User: The target is a DUF192 domain-containing protein from a Rhodospirillaceae bacterium.

Target sequence: MVRHLLALLALAGAALWQPAQAPAQQPRPEFETGQVTIETQHGGSFTFDVELALTRGQQTYGLMFVEDMPQDAGMLFIFPQEGPRSFWMRNTLIPLDMIFIRGDGTIANVVQRAEPQTDTPRRSEGPVAAVLEVNGGLTALLGIAAGDRVILENAEEE

Starting minibinder: MNIMTSKEKAKYVKIMKDFFKFLEEKGRITEEDKNRWLQMLNKVGTVEEADEVTEEIMEEIKEKKR

In silico complex, binder last:
């Protein structure tokens, strides 16, 4: 039983839905950008240009209605507190890989190829502080898995 | 009410500090803005407060683009 809905994501789909109405959707919020690098346990290093979902409104909207995303793009959701997380694909038109990231920067688990427009919850394995969404299938292709490390690169300026 | 531990807050503040350093280096914000916002984040005690302060900060950043 999911003890915490992490309603932030569940509310995204439900809060915006207006049954049987013509769908003038809420405008996409502005997102600041950054870069993340994933270092795999087997020596791989992969960098993504990400939109940062930092506010509740940004996280609620997420990648809804995105029809196409470059292979080196993604969205990084960052939460103030570690906790179990559940994500869904409501109003999400492309398949996504969901990378659940612990507070120490290591990947807890990956959900591969989440099916577009499905409400089935996809859950972190234990508490996480961030989630990275990239194009579906990419983690399998690149060998990104639990135990790999995620680094927010725009933060490490010298 | 979702209380943040000192460790959770420190991790979040570090992430936000690194993000603000990036914006400062791009000339998008000043060092004064960065320091003020970090002080605001250090005062939060709950997740709800962190979300509210973060939203205020992001609105200020958005206004500076104009």
């Amino acid at each position: 039983m999911v003890r915490h809905l992490l309603a932030l994501l569940a509310l995204a789909g439900a809060a915006l839905w207006q049954p049987a109405q013509a769908p003038a959707q809420q405008p996409r919020p502005e997102f600041e950008t950054g870069q993340v690098t994933i270092e795999t346990q087997h020596g791989g290093s992969f960098t993504f240009d990400v939109e940062l979902a930092l506010t509740r409104g940004q996280q609620t909207y997420g990648l809804m209605f995105v029809e196409d995303m470059p292979q080196d793009a993604g969205m990084l959701f960052i939460f103030p507190q570690e906790g179990p997380r559940s994500f869904w694909m409501r109003n999400t038109l492309i398949p996504l890989d969901m990378i659940f990231i612990r507070g120490d920067g290591t990947i807890a688990n990956v959900v591969q190829r989440a099916e577009p427009q499905t409400d089935t919850p996809r859950r972190s394995e234990g508490p996480v502080a961030a989630v990275l969404e990239v194009n579906g299938g990419l983690t399998a292709l690149l060998g990104i898995a639990a135990g790999d490390r995620v680094i927010l690169e725009n933060a490490e300026e010298e | 009410m979702n209380i943040m531990t000192s460790k959770e807050k420190a991790k979040y503040v570090k992430i936000m500090k690194d993000f603000f350093k990036f914006l400062e280096e791009k000339g998008r914000i000043t060092e004064e803005d960065k320091n003020r916002w970090l002080q605001m984040l250090n005062k939060v005690g709950t997740v709800e407060e962190a979300d509210e302060v973060t939203e205020e900060i992001m609105e200020e950043i958005k206004e500076k683009k104009r």

Advisor: All structures and changes in binding described here are predictions, not measurements.

User: What does p.Glu55Asp do in the binder's third helix?

Advisor: It ranks worse than the starting design. Glu55 only grazes target Thr55, yet with aspartate the binder has no reliable placement. So faint a contact doesn't explain the setback.

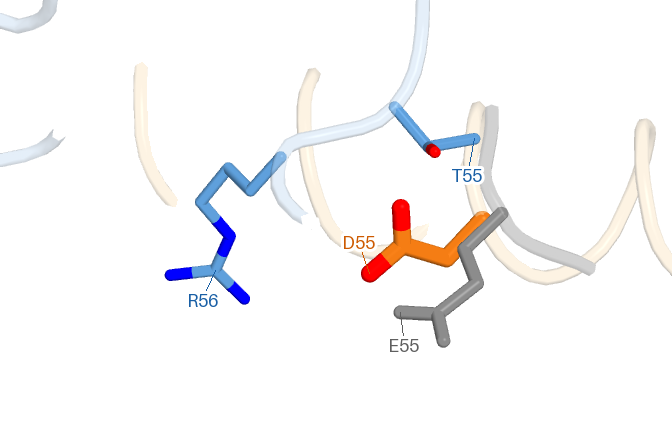
Close-up of p.Glu55Asp with target Thr55 and Arg56, showing the old side chain in gray, the new in orange and target residues in blue. The close-ups each come from a single predicted structure, whose polar contacts are dashed; the text goes by what most predictions agree on, which may be fewer bonds.

User: And p.Met4His, in the opening loop?

Advisor: That comes out far behind in the prediction. Met4 rests against target Pro80, whereas the histidine variant finds no dependable binding position. A polar ring may be a poor partner for proline's nonpolar surface.

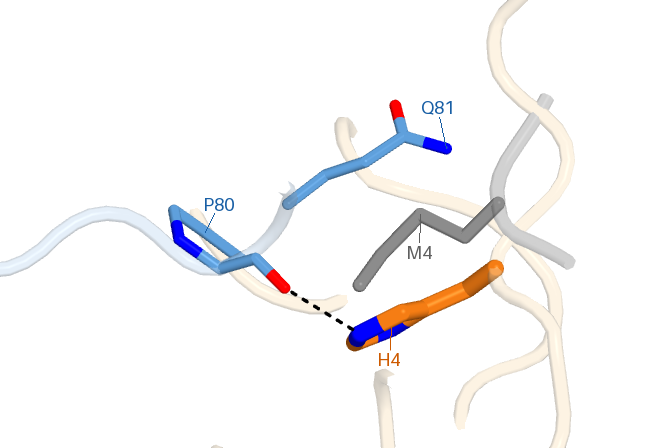
Position 4 with p.Met4His, beside target Pro80 and Gln81.

User: What about p.Lys11Arg in the first helix?

Advisor: It is predicted to bind much more tightly and becomes the current lead. Lysine merely brushes target Gly103 and Asp104. Arginine lies against Gly103 and hydrogen-bonds to the backbone of target Phe79 and Pro80. Both are positive, so the gain probably reflects arginine's reach and multiple hydrogen-bond donors.

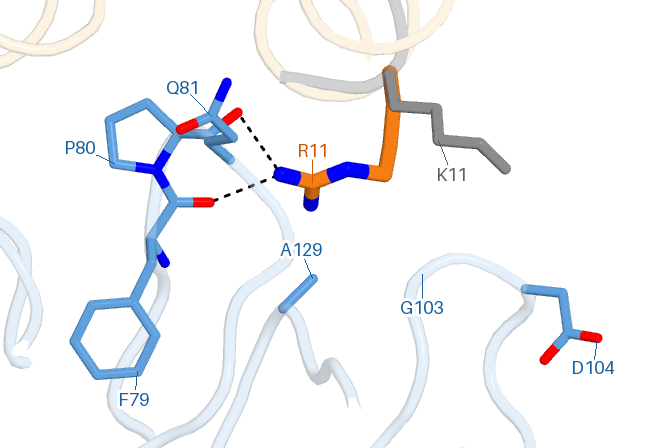
The substitution p.Lys11Arg amid target Phe79, Pro80, Gln81, Gly103, Asp104 and Ala129.

User: How does p.Phe22Arg fare, further along that helix?

Advisor: It ranks far better and joins Arg11 in the current lead. Phenylalanine leans on target Ala155, while arginine only skims target Thr33, Gly34, Gln35 and Asn154. Binder Ile15 and Met16 gain packing on target Leu152 and Leu54 respectively, though binder Asp51 loses a salt bridge to target Arg56. The benefit may be indirect, through better seating of the helix.

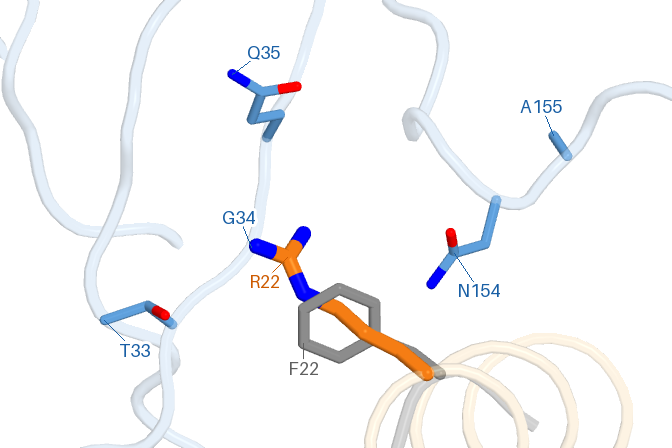
View of p.Phe22Arg with target Thr33, Gly34, Gln35, Asn154 and Ala155.

User: What happens with p.Glu55Phe?

Advisor: The prediction hardly moves, so the lead stays. Glu55 by now forms a salt bridge with target Arg56, which phenylalanine trades for a glancing touch on target Thr55. Binder Arg22 and Asp51 pick up packing, so the bridge seems dispensable or compensated.

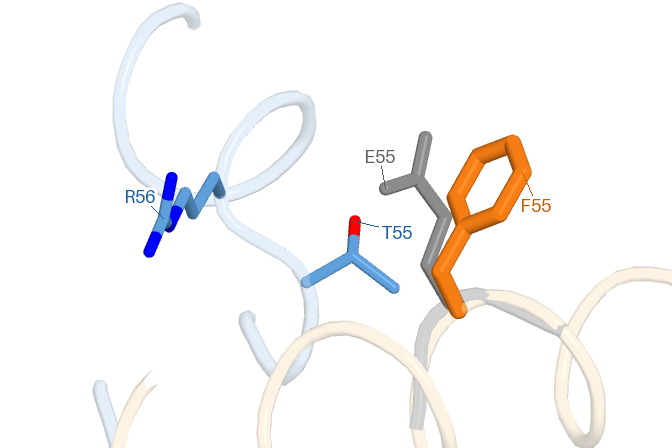
Close-up of p.Glu55Phe with target Thr55 and Arg56.

User: And p.Lys26Ile in the first helix?

Advisor: This is expected to hurt. Lysine's light touch on target Thr33 disappears, and binder Ile15 loses target Leu152. The helix may shift, though the contacts give no firm explanation.

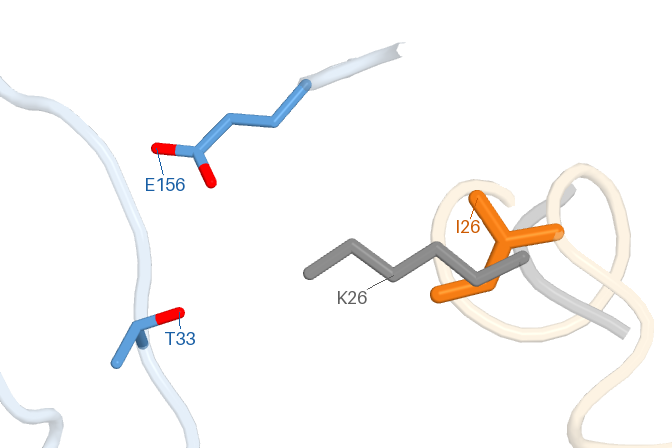
Position 26 with p.Lys26Ile, near target Thr33 and Glu156.

User: What about p.Glu8Arg/p.Tyr12Trp/p.Lys17Arg, all in that helix?

Advisor: The variant is expected to be a much weaker binder, and its placement is uncertain. In the lead, Glu8 hydrogen-bonds to target Gln81, Tyr12 covers target Ile78, Phe79 and Pro80, and Lys17 has no lasting contact. Charge reversal or the larger ring could disturb this patch, but their effects can't be separated.

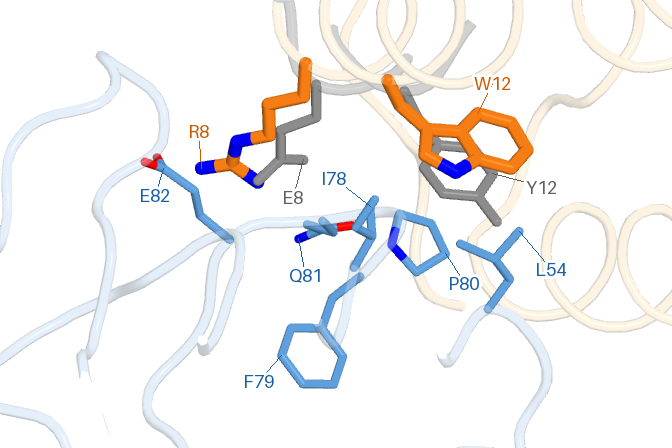
The substitutions p.Tyr12Trp and p.Glu8Arg with target Leu54 and Ile78 through Glu82.

User: Does p.Ile61Val in the third helix matter?

Advisor: It ranks about level, leaving the lead unchanged. Valine packs against target Glu32, which isoleucine only grazes, but a nonpolar touch on an acidic residue probably adds little.

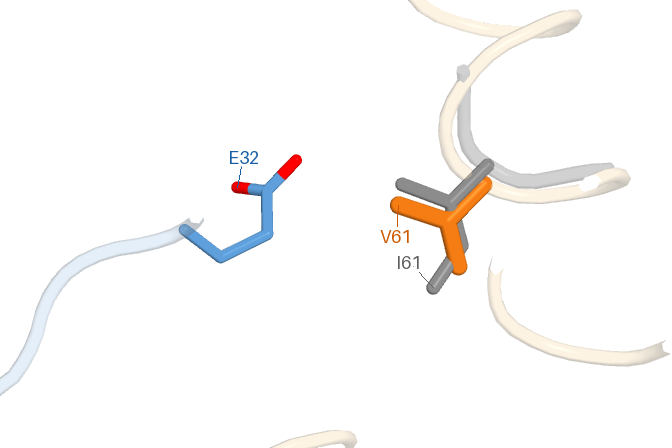
View of p.Ile61Val beside target Glu32.

User: And its neighbor, with p.Lys62Gln?

Advisor: Predicted binding is essentially unchanged. Glutamine keeps lysine's packing on target Glu30 and adds a hydrogen bond to target Glu32, while binder Asp51 regains its bridge to target Arg56. Positive charge seems optional here, and the substitution isn't kept.

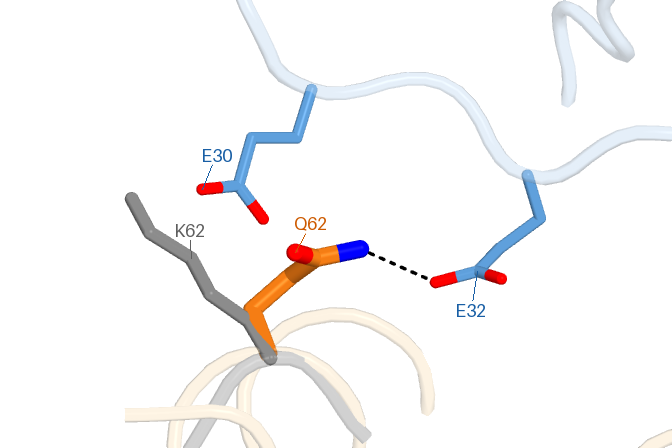
Close-up of p.Lys62Gln with target Glu30 and Glu32.

User: How does p.Ile3Arg/p.Met16Phe/p.Phe19Tyr do?

Advisor: It comes out behind in the prediction. Loop position 3 keeps its backbone hydrogen bond to target Gln81, and first-helix position 16 stays on target Leu54. Tyr19 hydrogen-bonds to target Glu32 but gives up phenylalanine's packing on target Leu52 and Leu54, and binder Asp18 loses packing on target Asn154. No single substitution can be blamed.

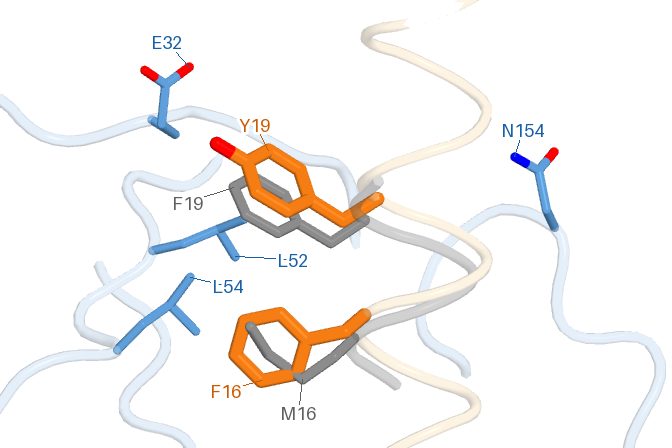
The substitutions p.Phe19Tyr and p.Met16Phe with target Glu32, Leu52, Leu54 and Asn154.

User: What about p.Arg11Ile/p.Thr54Leu/p.Glu55Gln?

Advisor: It is predicted to bind far more weakly. Ile11 loses arginine's hydrogen bonds to the target backbone, and Gln55 loses the bridge to target Arg56. Binder Leu54 extends threonine's packing on target Leu54 to target Thr55, but binder Ile15 and Met16 come off their target leucines. Position 11 is a suspect, since losing the bridge costs little with Phe55.

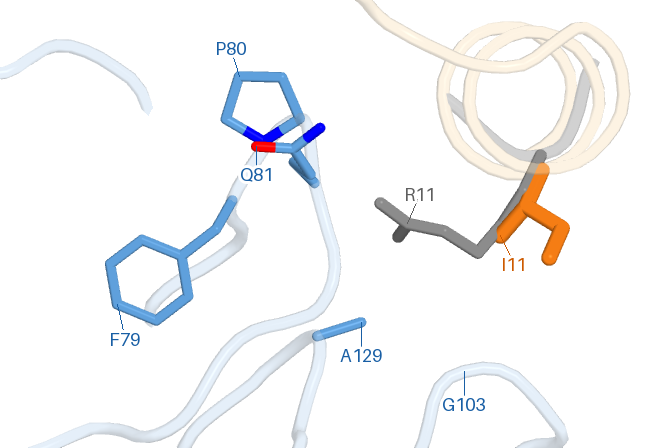
View of p.Arg11Ile with target Phe79, Pro80, Gln81, Gly103 and Ala129.

User: And p.Arg11Ile alone?

Advisor: It also ranks far worse, so this substitution suffices for a large loss. Arginine bonds to the backbone of target Phe79 and Pro80 and rests on target Gly103 and Ala129. Isoleucine, short and without side-chain donors, scarcely reaches Gly103.

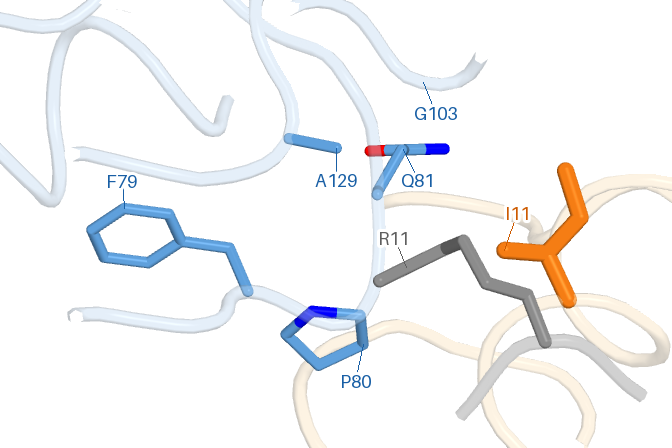
The single substitution p.Arg11Ile among target Phe79, Pro80, Gln81, Gly103 and Ala129.

User: What does p.Asn2Glu/p.Lys14Arg/p.Phe19Ile do?

Advisor: It draws roughly level in the prediction and isn't adopted. Position 2 still brushes target Gln81, and position 14 loses its faint touch on target Asn154 and Ala155. Ile19 keeps target Leu52 and Leu54 and swaps Glu32 for Leu152, which binder Ile15 loses. An aromatic ring appears unnecessary at 19.

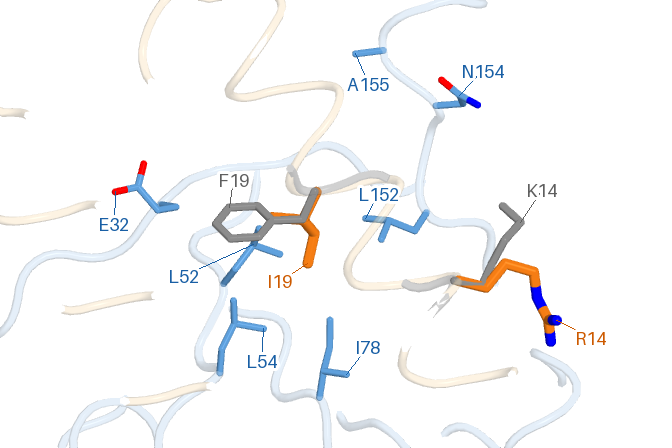
Close-up of p.Phe19Ile and p.Lys14Arg with target Glu32, Leu52, Leu54, Ile78, Leu152, Asn154 and Ala155.

User: And p.Met4Leu/p.Phe19Leu/p.Glu55Asp?

Advisor: This is expected to be a stronger binder, and all three enter the current lead. Leu4 adds target Gln81 to methionine's contact with Pro80. Leu19 retains only target Glu32, and Asp55 gives up the bridge to target Arg56. Binder Glu8 and Lys14 gain hydrogen bonds to the backbone of target Glu82 and Asn154 respectively. Those may outweigh the losses, but the credit belongs to the combination, especially as Asp55 alone ranks worse in the starting design.

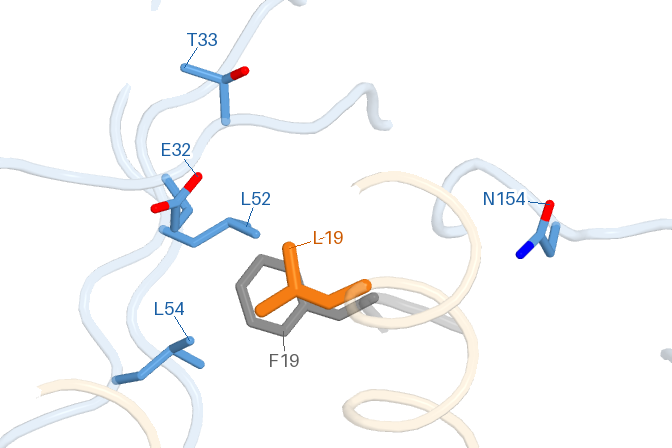
View of p.Phe19Leu with target Glu32, Thr33, Leu52, Leu54 and Asn154.

User: How about p.Leu4Ala/p.Glu8Ser/p.Lys65Arg?

Advisor: Together they are expected to hurt. Ala4 no longer reaches target Pro80 or Gln81, Ser8 loses glutamate's hydrogen bonds to target Gln81 and Glu82, and binder Ile3 loses its backbone bond to Gln81. In the tail, Arg65 bridges target Glu32 as well as lysine's partner Glu30, apparently too little to offset the shorter side chains.

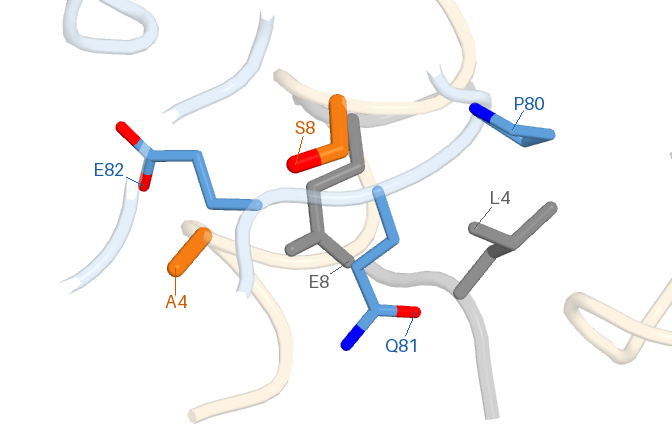
The substitutions p.Glu8Ser and p.Leu4Ala with target Pro80, Gln81 and Glu82.

User: And p.Asn2Glu/p.Leu19Val/p.Ala50Pro?

Advisor: The variant falls far behind in the prediction, with no trustworthy binding arrangement. In the lead, Leu19 meets target Glu32 and Ala50 sits against target Pro80. Proline could disrupt the third helix, and valine is shorter and less helix-friendly than leucine. Glu2, tolerated in an earlier combination, seems a less likely cause.

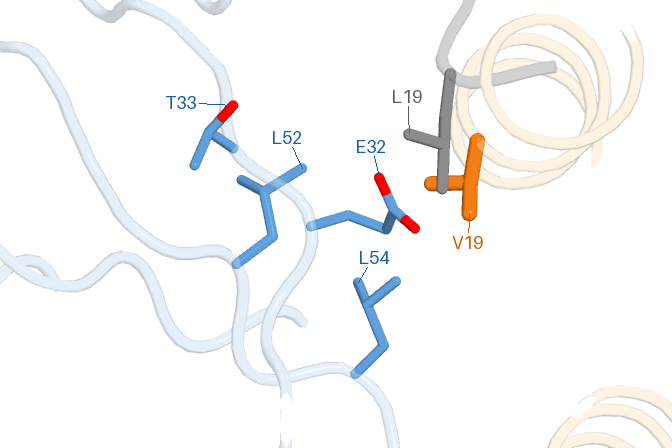
Close-up of p.Leu19Val with target Glu32, Thr33, Leu52 and Leu54.

User: What about p.Asn42Gln/p.Asp55Glu/p.Lys62Arg?

Advisor: It ranks about the same, and the lead holds. Position 42, in the second helix, stays off the target, and either acid at 55 only skims target Thr55 and Arg56. Arg62 sits closer against target Glu30, while binder Lys14 loses its bond to target Asn154. Aspartate at 55 looks inessential.

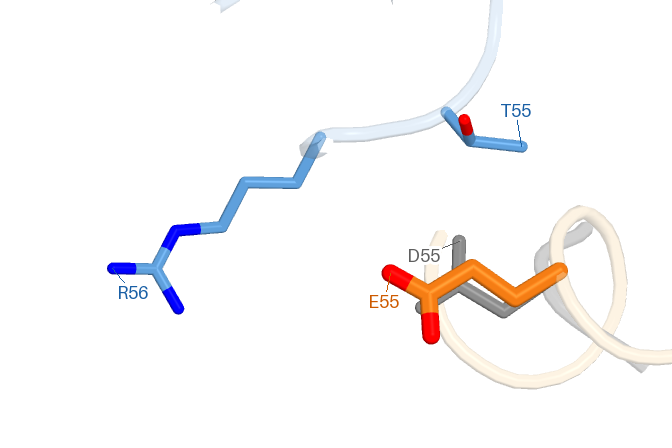
View of p.Asp55Glu beside target Thr55 and Arg56.

User: How does p.Tyr12Phe/p.Leu19His/p.Leu23Arg fare in the first helix?

Advisor: It is predicted to bind much more weakly. Phe12 keeps tyrosine's packing on target Ile78, Phe79 and Pro80. Replacing the leucines, His19 hydrogen-bonds to target Glu32 and Arg23 forms a salt bridge with it. However, binder Arg28 loses its own bridge to Glu32, and binder Glu8 and Lys14 lose their bonds to the target backbone. The new polar groups may displace existing contacts or unsettle the fold.

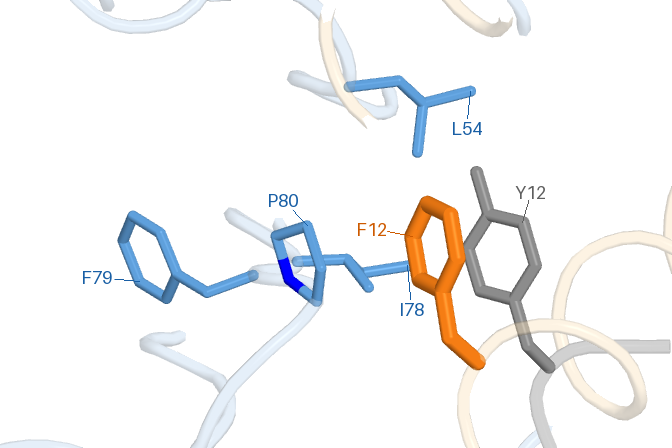
The substitution p.Tyr12Phe with target Leu54, Ile78, Phe79 and Pro80.

User: And p.Asp18Ile, in the same helix?

Advisor: It makes little predicted difference and isn't kept. Aspartate's hydrogen bond to target Asn154 gives way to packing on target Leu152 and Ala155, and binder Glu8 and Lys14 lose their bonds to the target backbone. Nonpolar gains and polar losses may cancel.

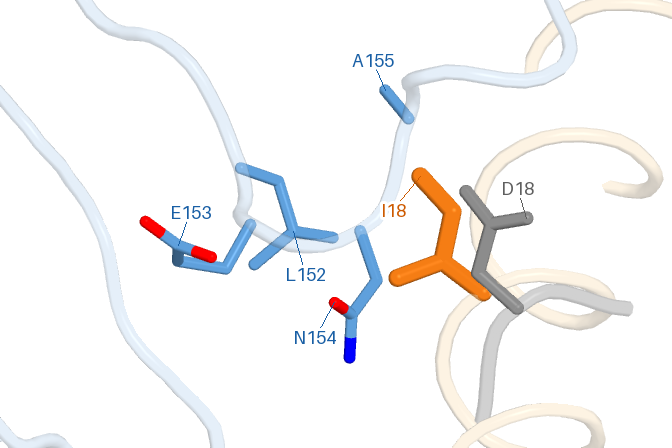
Close-up of p.Asp18Ile with target Leu152, Glu153, Asn154 and Ala155.

User: Which design is best overall?

Advisor: The one carrying p.Met4Leu/p.Lys11Arg/p.Phe19Leu/p.Phe22Arg/p.Glu55Asp, which ranks far better than the start and has a confidently predicted interface.

Final sequence: MNILTSKEKARYVKIMKDLFKRLEEKGRITEEDKNRWLQMLNKVGTVEEADEVTDEIMEEIKEKKR

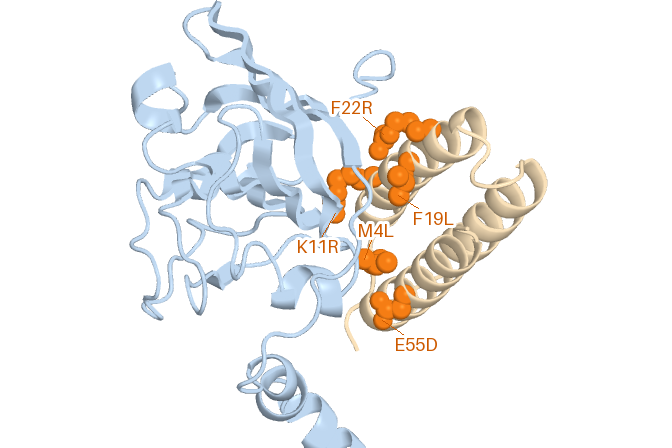
The final complex, with the target pale blue, the binder pale orange and side chains that differ from the start as orange spheres.

User: What does this target want from a binder?

Advisor: The predictions most clearly favor arginine at binder positions 11 and 22. Arg11 donates hydrogen bonds to the target backbone around Pro80. In the final model, Arg22 bonds to the backbone of target Thr33 and forms a salt bridge with target Glu153.

The favored designs also surround target Ile78 through Glu82 with a sizable nonpolar residue at 4, glutamate at 8, tyrosine at 12 and alanine at 50. Nonpolar Ile15 and Met16 cover target Leu152 and Leu54, while Arg28 and Lys65 pair with target Glu32 and Glu30. Position 19 accommodates leucine, isoleucine or phenylalanine, and 18, 55, 61 and 62 allow some latitude.

The predictions disfavor histidine at 4 and isoleucine at 11 or 26. With less certainty, since these come only in combinations, they argue against shortening 4 and 8, arginine at 8 with tryptophan at 12, polar rings at 19 and proline at 50.